Student: The target is a DUF2358 domain-containing protein from Cyanobacteriota.

Target sequence: MDILEQIRLDYERFPYDQSYHLYAEDVYFKDPLNQFRGVDRYRRMISFISHWFKDVDLQLHGIDYSSPSQIDTRWTLSWIAPVPWQPRMRIPGRSELGLGDDGKVISHIDYWDCSRLSVLKQLFAWRA

Starting binder: MSEEIEEILEQLEDELFPLLFQFIEEYHEMQENNPDMNFEERDEFIKERIREMEELYEILEELEALLEQ

Folding the sequences together gives this model.
């Protein structure tokens, strides 16, 4: 199974049974809230999502190579936030997966097509 | 002026997200320890714990409105 098919499956079953073997041990991860190194830290972030976020849906809109060493994805993540008023959260975004010489993911950078403030607005919408 | 407002917004966002995570943890701990809590007791707990976040969020909304002018 090639890497693009493996990633498609990962999105379909997100946050469960992710293909951590595709990632370098010291992978660099960055999104608007987090920045760290290490596949173990990445696993812990995914585990947090699986424990606290309800009704998680990661919808893949497109995936392709943007260069021989980079895979780009476009997606929408939605979930029910674990606060008492249970808002339905939605983040459209994209990811850049950089590949190393051995074909493993050495960097994973998420960009949101919305601001951090818009996420806060969704979270507090019941109060408006 | 708009650059200064944007910097303040980023700082407030950086304060709000940790407070949100702390609230999530405290709320779930309260539910585990007090499964019989009624609706009014729950709402009072929430109101008491989110007040600082509400104040910061209101400031964020005001600053965003200034940027839209």
């Amino acid at each position: 199974m090639d890497i693009l098919e493996q990633i498609r499956l990962d999105y379909e079953r997100f946050p469960y049974d992710q293909s951590y073997h595709l990632y370098a041990e010291d992978v660099y991860f960055k999104d608007p809230l987090n920045q760290f190194r290490g596949v173990d830290r990445y696993r812990r972030m995914i585990s947090f999502i699986s424990h606290w976020f309800k009704d998680v849906d990661l919808q893949l809109h497109g995936i392709d190579y943007s260069s021989p060493s980079q895979i780009d994805t476009r997606w929408t993540l939605s979930w029910i936030a674990p606060v008492p008023w249970q808002p339905r959260m939605r983040i459209p975004g994209r990811s850049e997966l950089g590949l190393g010489d051995d074909g493993k993911v050495i960097s994973h950078i998420d960009y949101w097509d919305c601001s951090r403030l818009s996420v806060l607005k969704q979270l507090f919408a019941w109060r408006a | 002026m708009s650059e200064e407002i944007e910097e303040i917004l980023e700082q407030l966002e950086d304060e709000l997200f940790p407070l949100l995570f702390q609230f999530i943890e405290e709320y779930h701990e309260m539910q585990e320890n007090n499964p019989d809590m009624n609706f009014e007791e729950r709402d009072e707990f929430i109101k008491e714990r989110i007040r600082e976040m509400e104040e910061l969020y209101e400031i964020l909304e005001e600053l965003e409105a200034l940027l839209e002018q």

Tutor: Every structure here is predicted, and every verdict on binding is computed from those structures, not measured.

Student: What happens with E to G at position 13 and Y to L at position 27?

Tutor: Together they are predicted to diminish binding, so the starting binder remains the working design. In its first helix, E13 forms a salt bridge with target R116, and Y27 rests against target P84. The variant cannot be placed reliably on the target, and either mutation or both could be responsible.

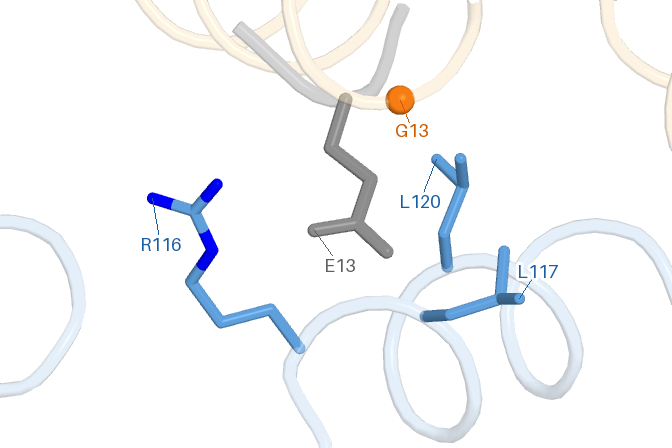
E to G at position 13, with the old side chain gray, the new residue orange, and target R116, L117 and L120 blue. Only one of the repeated predictions is pictured each time, with dashes for its possible hydrogen bonds; the description keeps to bonds found in a majority of the models.

Student: And F to H at position 21?

Tutor: That variant is less likely to bind, by the model. F21, in the binder's first helix, has no consistent target contact, yet with histidine the binder's placement becomes uncertain. The contacts don't explain this.

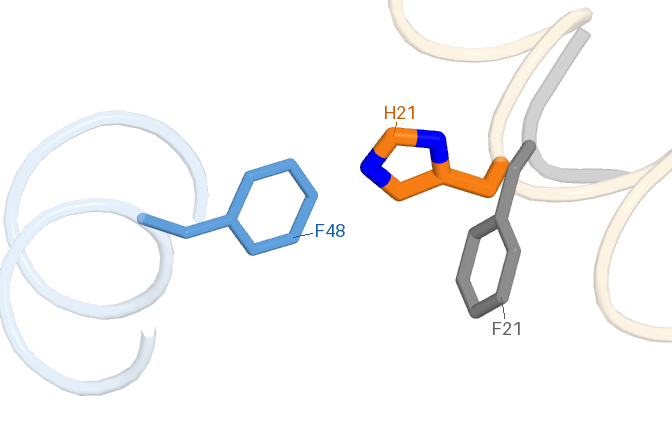
F to H at position 21, shown with target F48.

Student: What about E to H at position 13 alone?

Tutor: It is predicted to diminish binding. Histidine cannot supply the negative charge that pairs with target R116, and its ring may fit poorly there. With no dependable model of the complex, charge and shape cannot be told apart.

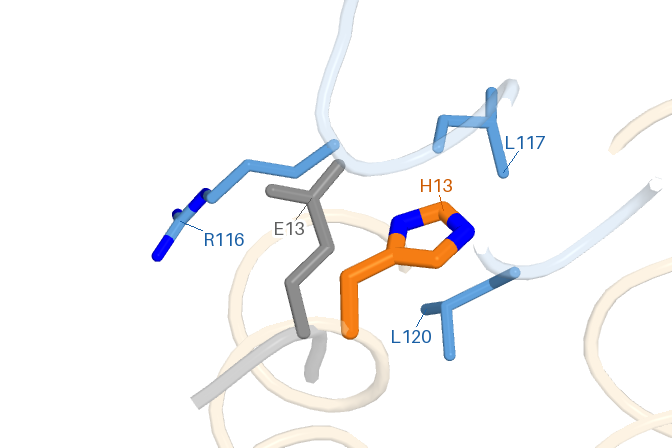
E to H at position 13, with target R116, L117 and L120.

Student: How does E to G at position 64 fare?

Tutor: By the model, binding becomes less likely. E64, in the binder's second helix, touches target L117 and forms a salt bridge with target K121, whereas the variant finds no clear position. Glycine removes the side chain and tends to loosen helices, and either effect could matter.

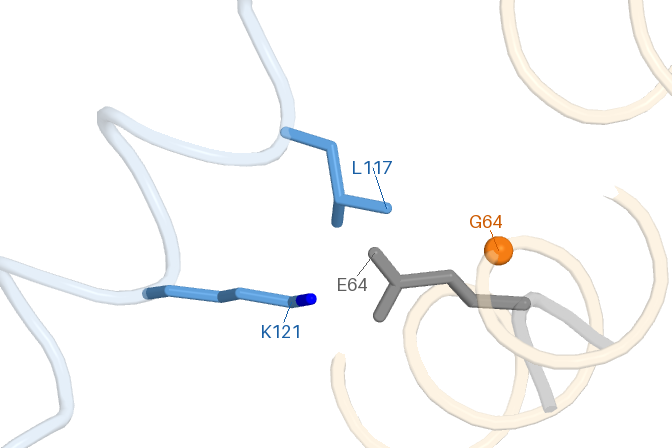
E to G at position 64, with target L117 and K121.

Student: What does L to P at position 20 do?

Tutor: It is predicted to diminish binding. Binder L20 sits against target L123, and with proline the complex is no longer confidently predicted. Proline lacks the backbone hydrogen needed for helical hydrogen bonding, so it probably distorts the first helix.

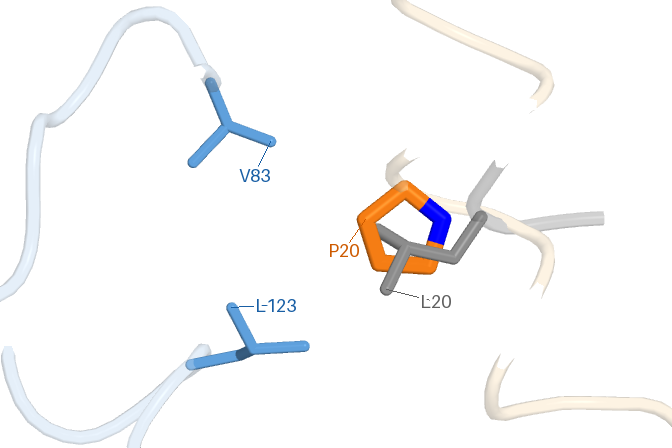
L to P at position 20, with target V83 and L123.

Student: And I to K at position 50?

Tutor: The model rates this variant less likely to bind. I50, in the binder's second helix, only grazes target W126, and the lysine variant has no reliable placement. A charge here might disturb hydrophobic packing between the binder's helices, though that is only an inference.

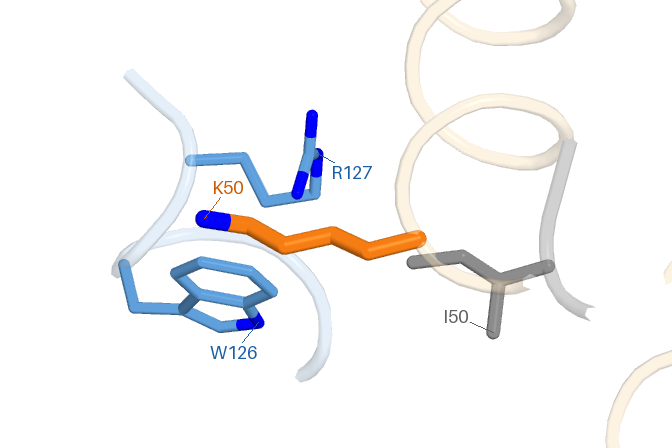
I to K at position 50, with the variant overlaid on the working design's pose and target W126 and R127 drawn.

Student: What about E to D at position 64?

Tutor: Predicted binding is about the same, so E64 stays. Aspartate keeps both the contact with target L117 and the salt bridge with target K121. Set beside glycine, this suggests that an acidic side chain is useful here and that either length serves.

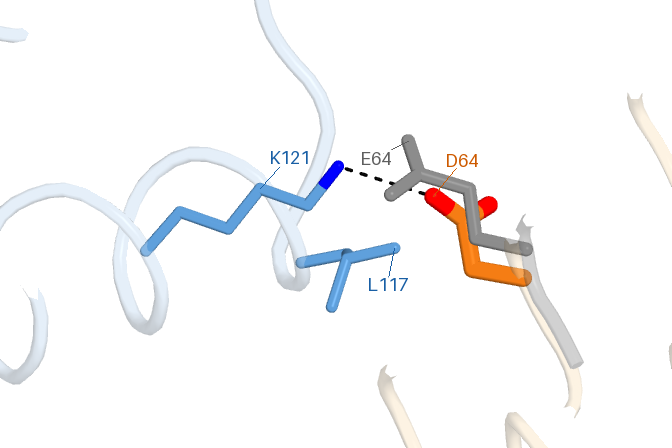
E to D at position 64, with target L117 and K121.

Student: What comes of L to I at position 20 with H to N at position 28?

Tutor: The pair is predicted to boost binding greatly, and both mutations enter the working design. Binder I20 meets target L123, as leucine does. Further along the first helix, N28 keeps histidine's contact with target W52 and adds a hydrogen bond to the backbone of target P82. Binder E29 and E32 also gain contact with W52. Asparagine's amide suits an exposed loop backbone and may anchor this end of the helix, but neither mutation can be credited alone.

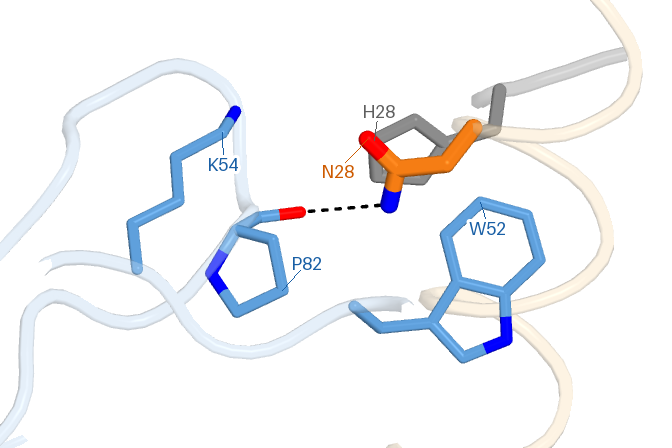
H to N at position 28, with target W52, K54 and P82.

Student: And L to I at position 60?

Tutor: This variant is more likely to bind, by the model, and I60 is carried forward. Either side chain at this second-helix position only brushes target L117 and L120, so the contacts leave the gain unexplained.

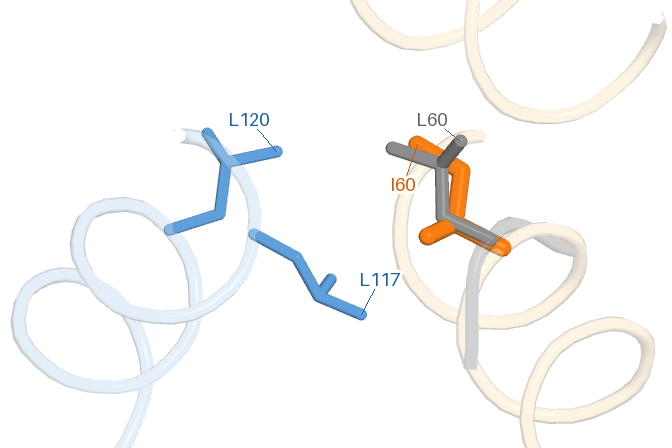
L to I at position 60, with target L117 and L120.

Student: How about N to V at position 28?

Tutor: It is predicted to diminish binding, so N28 stays. Valine touches target W52 and P82, but its side chain cannot make the hydrogen bond. Although binder Y27 gains contact with P82, binder I24 and E32 lose W52, and binder Y57 loses target K121. This suggests that the hydrogen bond helps seat the wider interface.

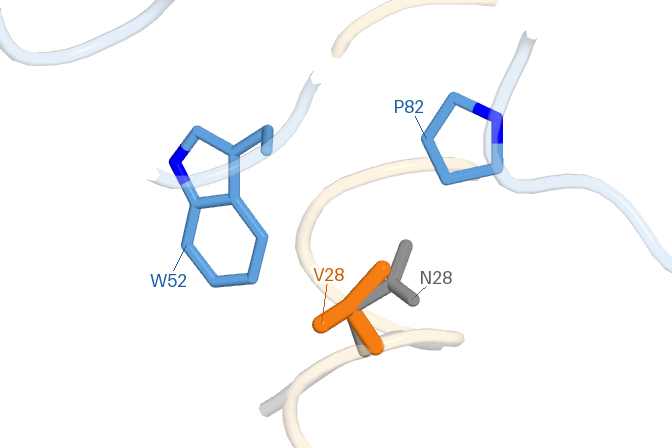
N to V at position 28, with target W52 and P82.

Student: What happens with N to P at position 34?

Tutor: The mutation is predicted to boost binding and joins the working design. Position 34 lies in the binder's loop, where neither residue makes lasting contact with the target. Proline restricts backbone motion and may steady the turn between the helices, but the contacts themselves offer no explanation.

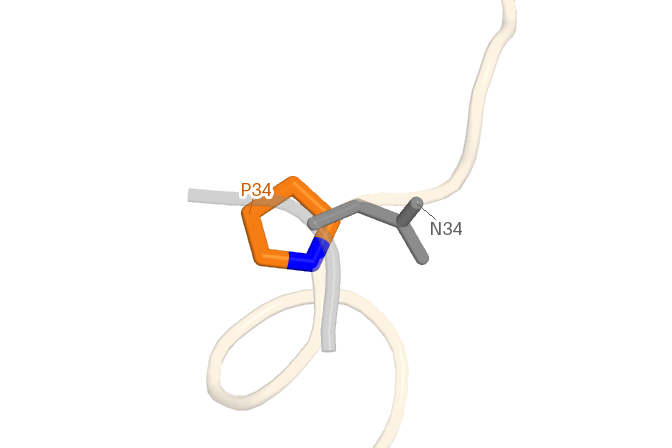
N to P at position 34, with no target residue near enough to draw.

Student: And E to L at position 54?

Tutor: By the model, the variant is about as likely to bind, and it is not kept. In the binder's second helix, E54 lies against target W126 and R127; leucine keeps both and reaches target F124. Meanwhile binder E58 gains contact with R127 and binder M53 loses F124, so gains and losses may cancel.

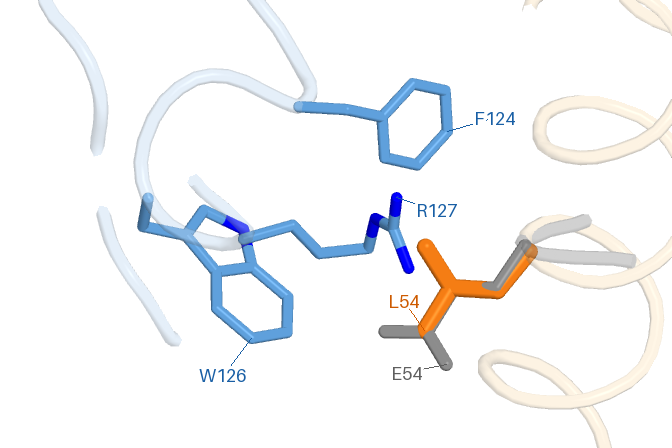
E to L at position 54, with target F124, W126 and R127.

Student: What does F to H at position 17 do?

Tutor: It makes binding less likely, by the model. F17, in the binder's first helix, nestles among target L33, R116, V119 and L120. Histidine retains only L33 and L120, and a backbone hydrogen bond from binder E10 to R116 disappears. The smaller, more polar ring probably fills this largely hydrophobic patch less well.

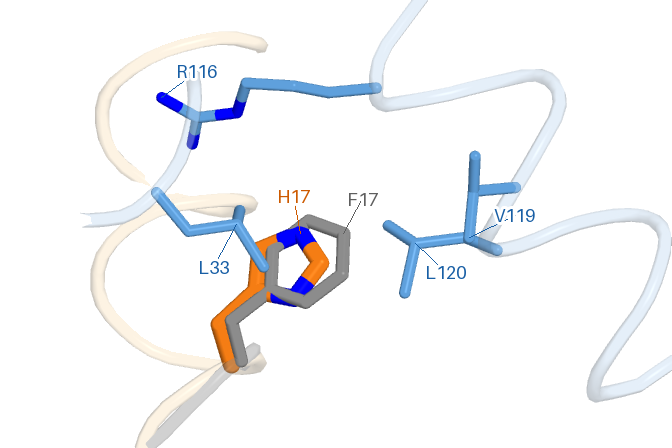
F to H at position 17, with target L33, R116, V119 and L120.

Student: And M to H at position 53?

Tutor: That is predicted to diminish binding sharply. M53, in the binder's second helix, leans on target F124, while the histidine variant has no trustworthy placement. A flexible, nonpolar methionine can mould itself against an aromatic ring, which a rigid, polar histidine may be unable to do here.

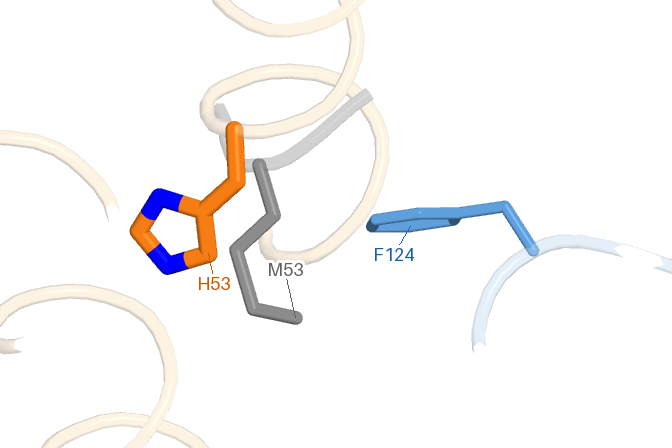
M to H at position 53, with target F124.

Student: What about L to Q at position 16?

Tutor: The model finds this variant less likely to bind. Both residues contact target L120 from the first helix, so no partner is lost. The likely difference is chemical, since a polar amide is a poorer match for the target's leucine than another hydrocarbon is.

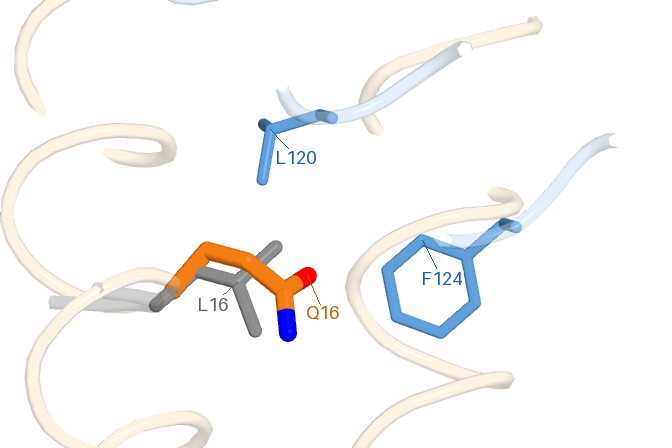
L to Q at position 16, with target L120 and F124.

Student: How does E to L at position 29 fare?

Tutor: Predicted binding hardly changes, and E29 stays. Late in the binder's first helix, glutamate only skims target W52, while leucine makes fuller contact. Extra hydrophobic contact at this spot apparently adds little.

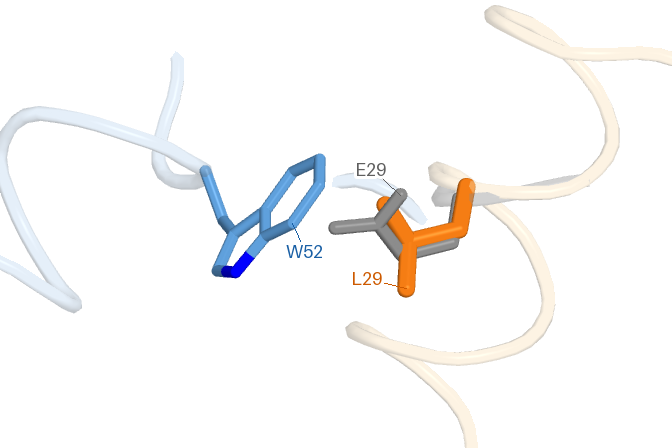
E to L at position 29, with target W52.

Student: And E to V at position 13?

Tutor: It leaves predicted binding roughly level and is not adopted. Valine gives up the salt bridge but still touches target R116 and also reaches target L120. Binder E10 trades its backbone hydrogen bond to R116 for a salt bridge, and binder I50 gains contact with target P84. The charge at position 13 therefore seems replaceable when other contacts compensate, as they may not with histidine.

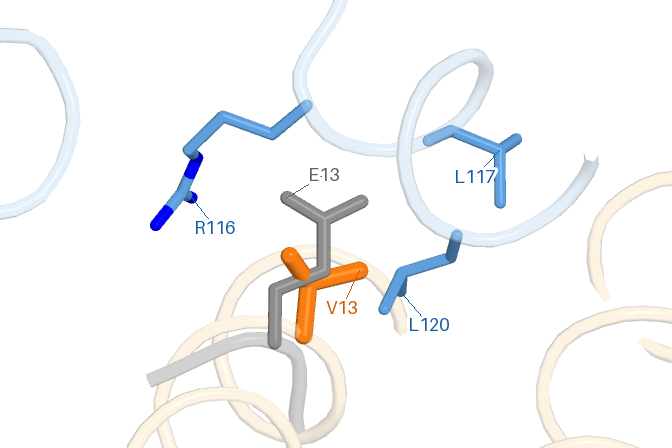
E to V at position 13, with target R116, L117 and L120.

Student: What if E to L at position 29 is combined with E to L at position 54?

Tutor: The combination is about as likely to bind as the working design, by the model, so neither is kept. Binder L29 makes firmer contact with target W52, and binder L54 adds target F124 to W126 and R127. As with each alone, more contact brings no clear predicted benefit.

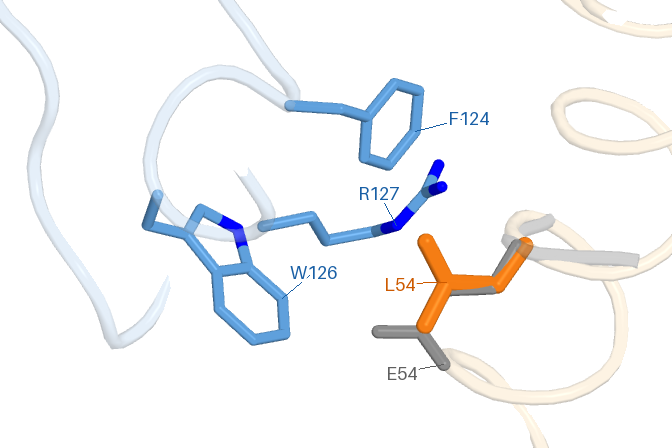
E to L at position 54 in the double variant, with target F124, W126 and R127.

Student: Which design is best overall?

Tutor: It is the one carrying L to I at position 20, H to N at position 28, N to P at position 34 and L to I at position 60. By the model, it is far more likely to bind than the starting binder, and its interface is confidently predicted.

Final binder: MSEEIEEILEQLEDELFPLIFQFIEEYNEMQENPPDMNFEERDEFIKERIREMEELYEIIEELEALLEQ

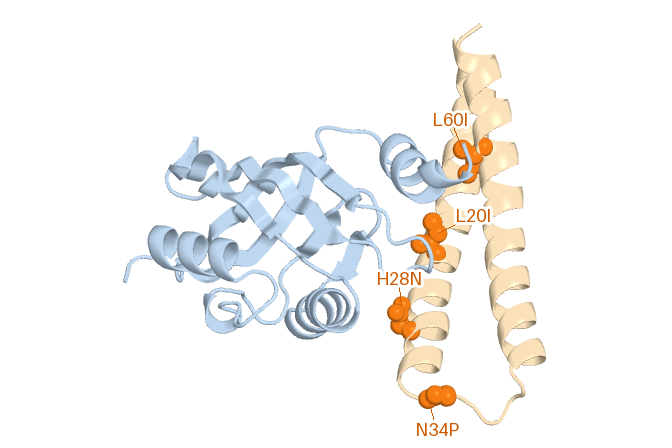
The whole final complex, with the target pale blue, the binder pale orange and the side chains that differ from the start as orange spheres.

Student: So what does this target want from a binder?

Tutor: The predictions favor a hydrophobic face spread over two helices. On the binder's first helix, that means leucine at 16 against target L120, phenylalanine at 17 among target L33, R116, V119 and L120, and an aliphatic residue at 20 against target L123 and F124. In the final design, binder F21 meets target L33 and F48, while binder F23, I24 and Y27 cover the target loop from P82 to P84. On the second helix, flexible, nonpolar M53 and aromatic Y57 both meet target F124.

Around that face, they favor well-placed polar groups: asparagine at 28 to hydrogen-bond to the backbone of target P82, an acid at 64 for target K121, and acids near target R116, though valine can serve at 13. Proline at 34 and isoleucine at 60 are also favored, despite little or no target contact.

They disfavor histidine at 13, 17, 21 or 53, glutamine at 16, proline within the helix at 20, valine at 28, lysine at 50 and glycine at 64. Leucine at 29 or 54 is tolerated, but is not predicted to boost binding.